Nanobody substitutions against a polymerase nucleotidyl transferase domain-containing protein

The target is a polymerase nucleotidyl transferase domain-containing protein from Ignavibacteriota.

Target sequence: MYSKENVETIIRSFLEAIQNEIHVDGVYLFGSYAKGTPSKYSDIDLAIVSRDFEGIRFFDRKRLIKYIVKVNTDIQLHPFKTDYFTTDDPFVEEIIRTGIRFN

Starting nanobody, numbered sequentially along the chain: EVQLVESGGGLVQPGGSLRLSCAASGFTFSEYEMSWVRQAPGKGLEWVATINEDGNLTDYVDSVQGRFTISRDNAKKSLYLQMNSLRAEDTAVYYCARDEYPPSHPHSFKLKRGQGTLVTVSS

All structures and binding effects described here are computed predictions, not measurements.

1. Does H105D make the starting nanobody a better or a worse binder? A better one, by prediction, and this candidate becomes the working design. Neither histidine nor aspartate at this CDR3 position holds a steady contact with the target, but binder E100 gains a backbone hydrogen bond to target Q76. The benefit may be indirect, through the loop's shape or charge.

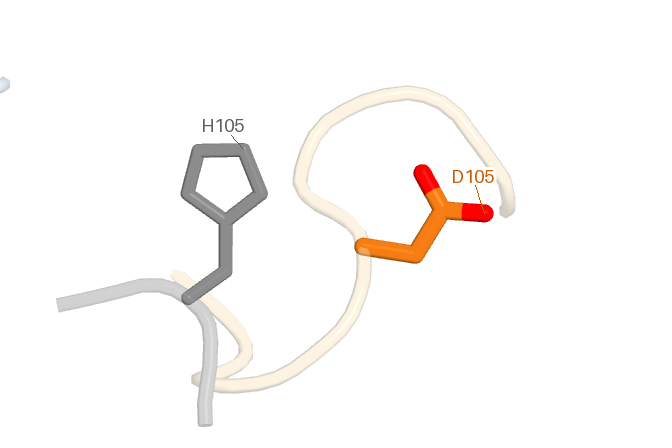
H105D is shown with the old binder laid onto the new pose, the old side chain gray and the new orange, and no target residue (otherwise blue) near enough to draw. Here and below, any dashes link polar atoms that lie close in one sampled model; the text goes by what most predictions agree on, which may be fewer bonds.

2. Would P102G be expected to raise or lower binding relative to the working design? Raise it, most likely, so it is kept. Both residues only graze target Q76. Elsewhere in CDR3, binder D105, S108 and F109 now rest against target H78, Q76 and P79, respectively, while binder Y101 eases away from target R57. Removing proline's rigid ring may let the loop settle along this target strand.

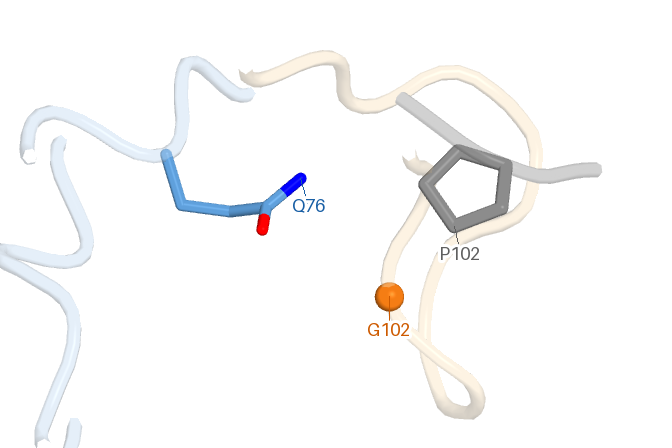
P102G is shown beside target Q76, with the old binder laid onto the new pose.

3. Does the D105H candidate lose affinity for the target? Yes, a large loss is predicted, and D105 stays. In the working design, this aspartate hydrogen-bonds to target H78 and lies against H78 and F91. With histidine restored, the binder cannot be placed reliably, so there are no new contacts to explain the loss.

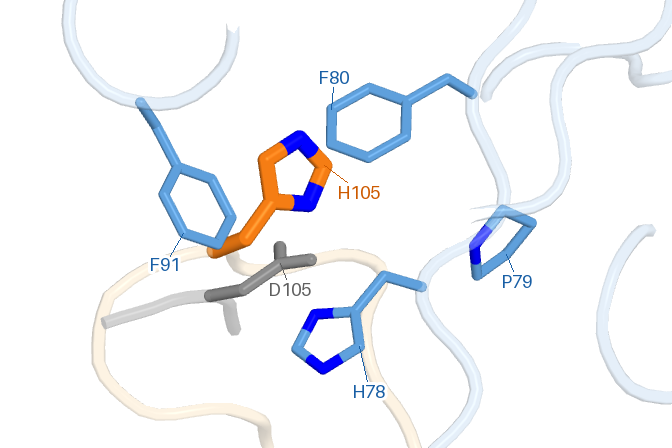
D105H is shown with target H78, P79, F80 and F91.

4. Is the S104M candidate a stronger binder than the working design, or a weaker one? Neither; it is predicted to bind about equally and is set aside. Serine and methionine at this CDR3 position both just brush target F91, so the longer, greasier side chain finds little extra to hold.

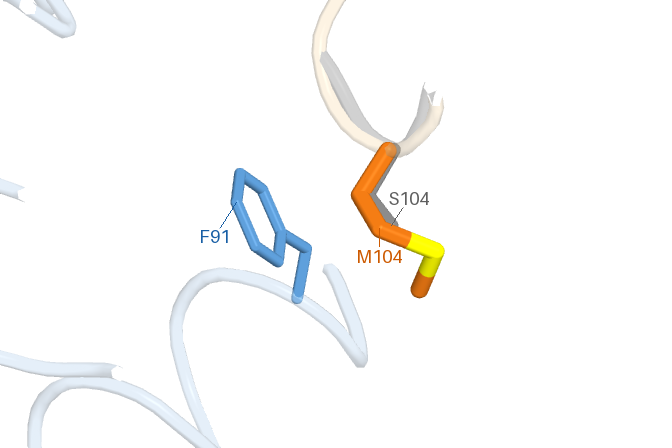
S104M is shown near target F91.

5. Is G102D good or bad for binding? Good, according to the prediction, and it joins the working design. Where glycine hardly reaches target Q76, aspartate sits against Q76 and H78. This added packing seems to outweigh two apparent costs: the negative charge lies near target D45, and binder E100 loses its backbone hydrogen bond to target Q76.

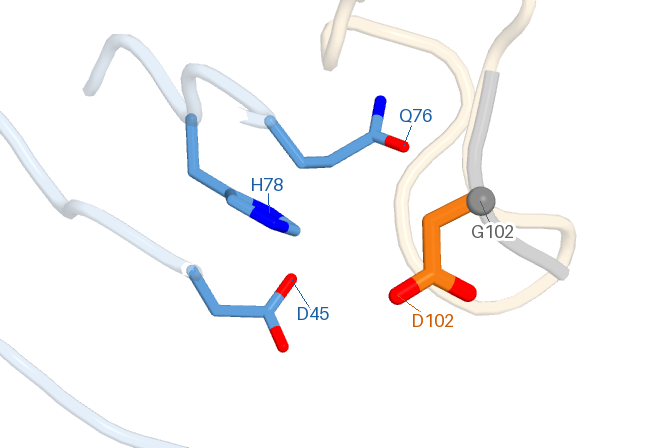
G102D is shown with target D45, Q76 and H78.

6. Does S108G make for a better or a worse binder? A far worse one, as modelled, so S108 remains. This CDR3 serine hydrogen-bonds to target Q76 and nestles against Q76 and H78. Glycine keeps only the backbone hydrogen bond to target R57. Binder D102 and F109 also lose contact with target H78 and P79, respectively, although binder Y101 regains target R57. The small hydroxyl side chain probably helps seat the surrounding loop.

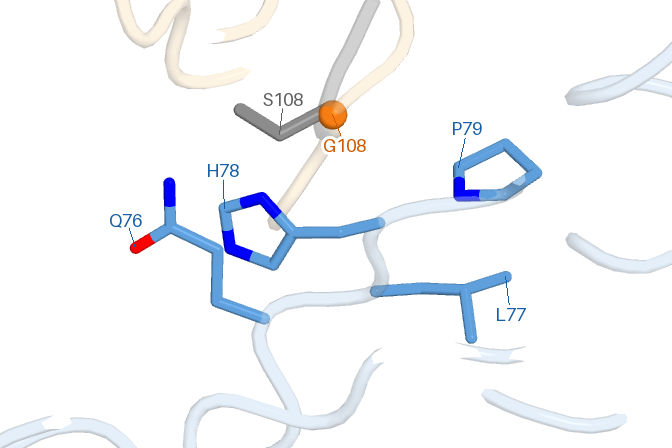
S108G is shown with target Q76, L77, H78 and P79.

7. With binder D102 in place, would D105H be expected to raise or lower binding? Neither; binding likely stays about level, and D105 is retained. Histidine preserves the hydrogen bond to target H78 and the packing against H78 and F91, and also reaches F80. The same substitution is very damaging alongside binder G102, which suggests that D102 makes the loop less dependent on D105, perhaps by supplying its own charge or packing.

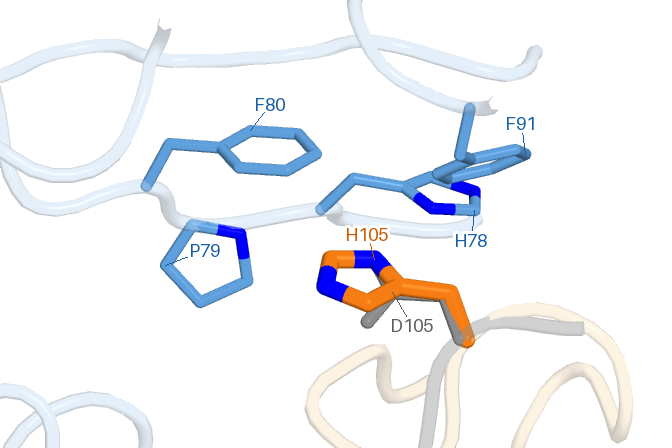
D105H is shown among target H78, P79, F80 and F91.

8. Does D105N cost the binder affinity? No, predicted affinity is preserved, and the working design is unchanged. Asparagine, a neutral counterpart of aspartate, still hydrogen-bonds to target H78 and touches F91, though it no longer packs against H78. A negative charge at binder position 105 appears dispensable in this background.

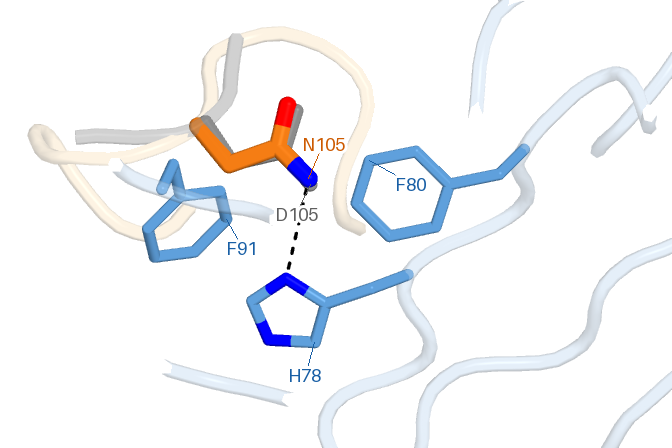
D105N is shown with target H78, F80 and F91.

9. Which better describes the F109I candidate, stronger or weaker than the working design? Much weaker, by prediction, so it is dropped. The CDR3 phenylalanine lies against target R61, I65, L77 and P79. Isoleucine keeps R61 and L77, including the backbone pairing with L77, but exchanges I65 and P79 for I68. Binder S108 loses its backbone hydrogen bond to target R57, while binder K110 gains a bond to the backbone of target T73. The broad ring probably spans the gap between helix and strand better than a short, branched side chain.

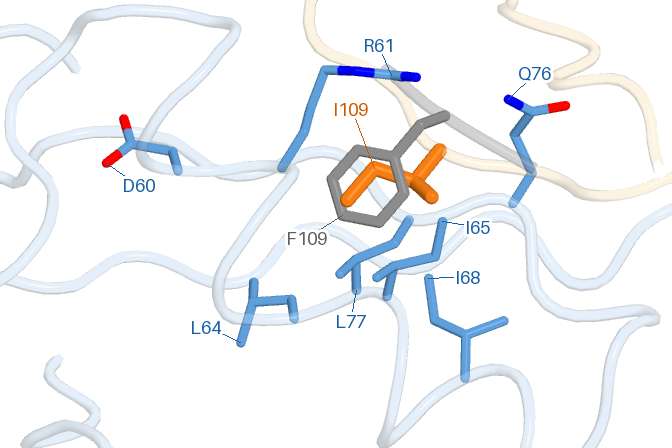
F109I is shown with target D60, R61, L64, I65, I68, Q76 and L77.

10. Is Y101F good or bad for binding? Neither, in the computed comparison, and Y101 stays. Both rings at this CDR3 position merely skim target R57 and Q76, so the tyrosine hydroxyl seems to contribute little.

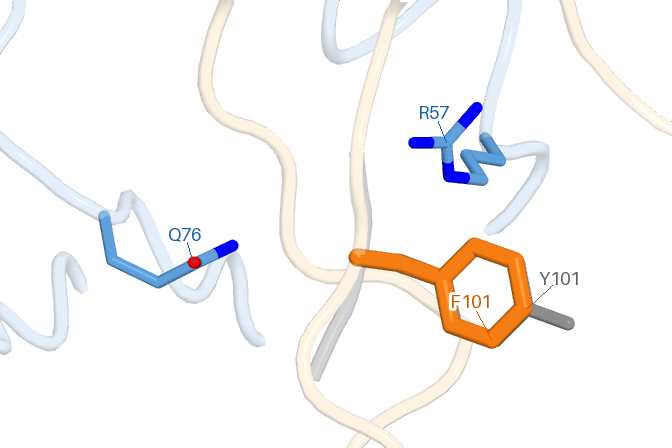
Y101F is shown near target R57 and Q76.

11. Does D59I turn the working design into a better or a worse binder? A worse one is predicted, and it is not kept. The CDR2 aspartate sits against target K62, and isoleucine touches both K62 and F58. Binder E100 regains its backbone hydrogen bond to target Q76, but binder F109 leaves target P79. Removing a negative charge beside the lysine plausibly costs more than the new hydrophobic contact returns.

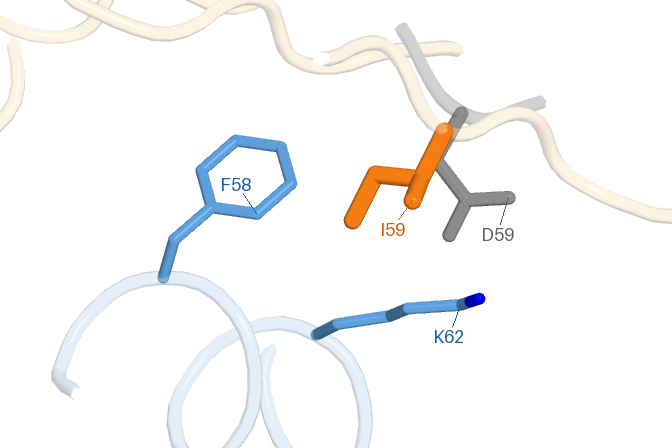
D59I is shown with target F58 and K62.

12. Would K110H be expected to raise or lower binding? Neither; little change is likely, so K110 remains. This CDR3 lysine forms a salt bridge with target D43 and lies along D74, I75 and Q76. Histidine gives up the bridge and I75 but hydrogen-bonds to target D43 and the T73 backbone, while binder H107 gains a bond to the backbone of target G55. The new polar contacts may offset those lost.

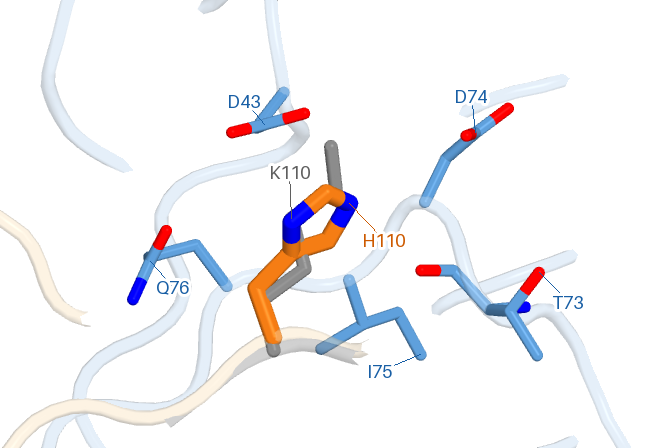
K110H is shown with target D43, T73, D74, I75 and Q76.

13. Does the S108Y candidate lose affinity? Yes, predicted affinity falls sharply, and serine is retained. No dependable bound arrangement emerges for tyrosine, so its contacts are unknown. Its bulky ring may not fit where serine tucks against target Q76 and H78.

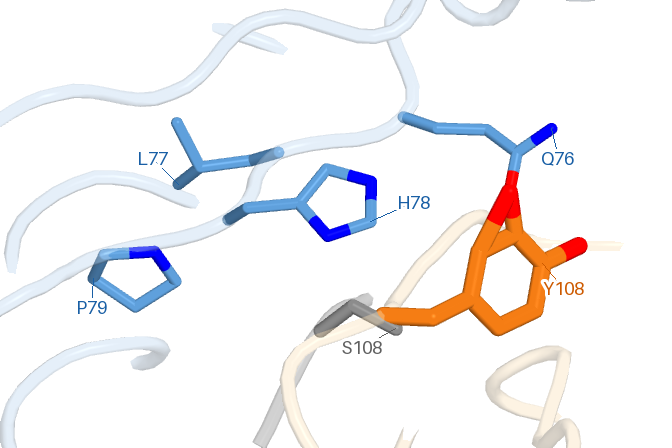
S108Y is shown with target Q76, L77, H78 and P79.

14. Is the E33Y candidate a stronger or a weaker binder than the working design? Much stronger, by prediction, and it is carried forward. The CDR1 glutamate forms salt bridges with target R57 and R61. Tyrosine gives these up, but rests against target F58 and R61 and hydrogen-bonds to the F58 backbone. Target R61 also gains a hydrogen bond from binder S35 and packing from binder D99, and binder S104 settles against target F91. The ring probably fills this site better, while binder D99 supplies a countercharge for both arginines.

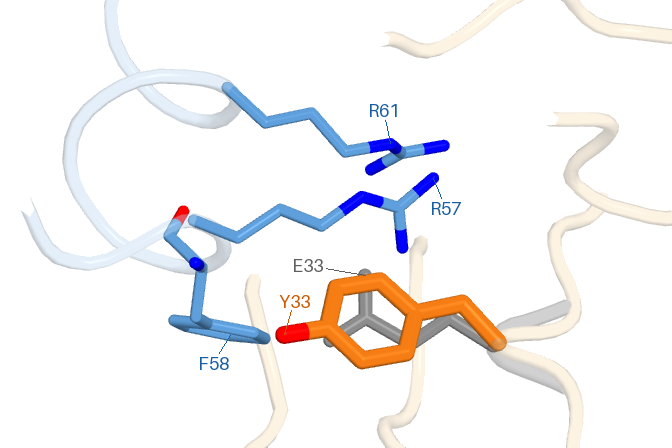
E33Y is shown with target R57, F58 and R61.

15. Is L111I good or bad for binding? Neither, as modelled, and L111 stays. Both isomers at this CDR3 position contact target I65, which seems to accept either branching pattern.

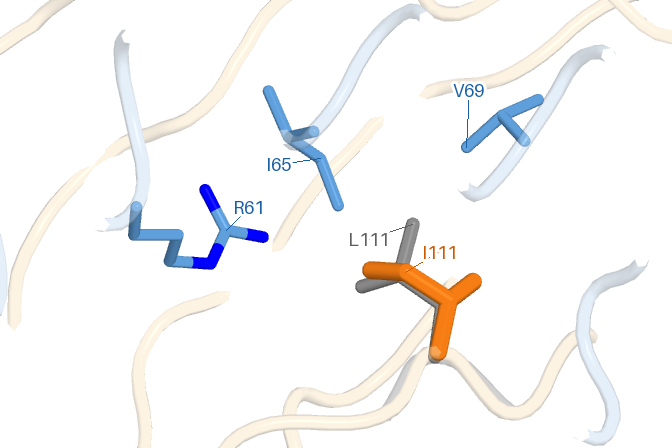
L111I is shown with target R61, I65 and V69.

16. Does S108N give a better or a worse binder? A far worse one, by prediction, so it is discarded. Serine hydrogen-bonds to target Q76 and, through its backbone, to R57, whereas the asparagine candidate has no trustworthy placement to compare. Taken with glycine and tyrosine, this suggests that the site needs both small size and a hydrogen-bonding group.

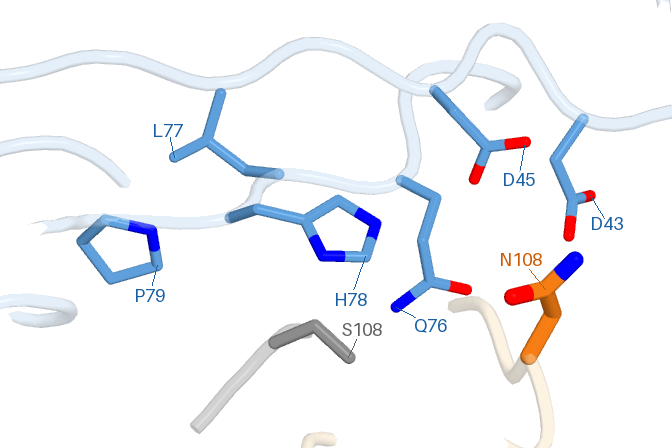
S108N is shown laid onto the earlier design's pose, with target D43, D45, Q76, L77, H78 and P79.

The best design overall is candidate 14, which carries E33Y+P102D+H105D and is predicted to bind far better than the starting nanobody.

Its sequence: EVQLVESGGGLVQPGGSLRLSCAASGFTFSEYYMSWVRQAPGKGLEWVATINEDGNLTDYVDSVQGRFTISRDNAKKSLYLQMNSLRAEDTAVYYCARDEYDPSDPHSFKLKRGQGTLVTVSS

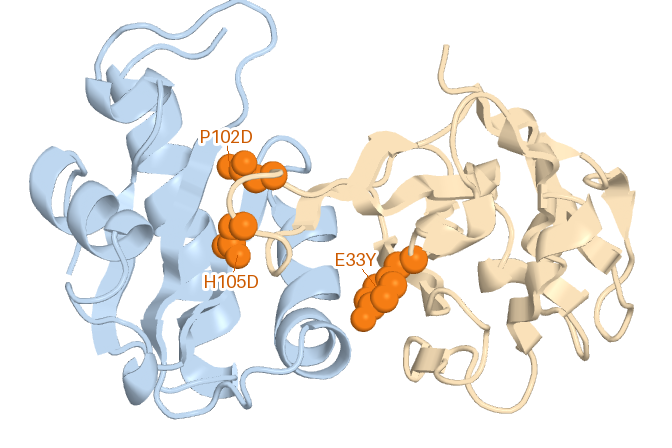
The whole final complex is shown with the target pale blue, the binder pale orange and the side chains that differ from the start as orange spheres.

The predictions favor a binder whose CDR3 lies along the target strand from Q76 to P79. That calls for a small hydrogen-bonding serine at binder position 108 and a phenylalanine at 109 that reaches the neighboring helix. Aspartate is the best residue tried at 102, and with it present, 105 accepts aspartate, asparagine or histidine, each bonding to target H78.

Along the target helix, they favor tyrosine at binder position 33 against target F58 and R61, and an acidic residue at binder position 59 beside target K62. Binder D99 pairs with target R57 and R61, and binder framework residues V37, L45 and W47 cover target V69, though no candidate tests these four positions.

Binder positions 101, 104, 110 and 111 tolerate the substitutions tried without predicted gain. The changes to avoid are removing or enlarging the side chain at 108, putting isoleucine at 109 or 59, and leaving both 102 and 105 without aspartate.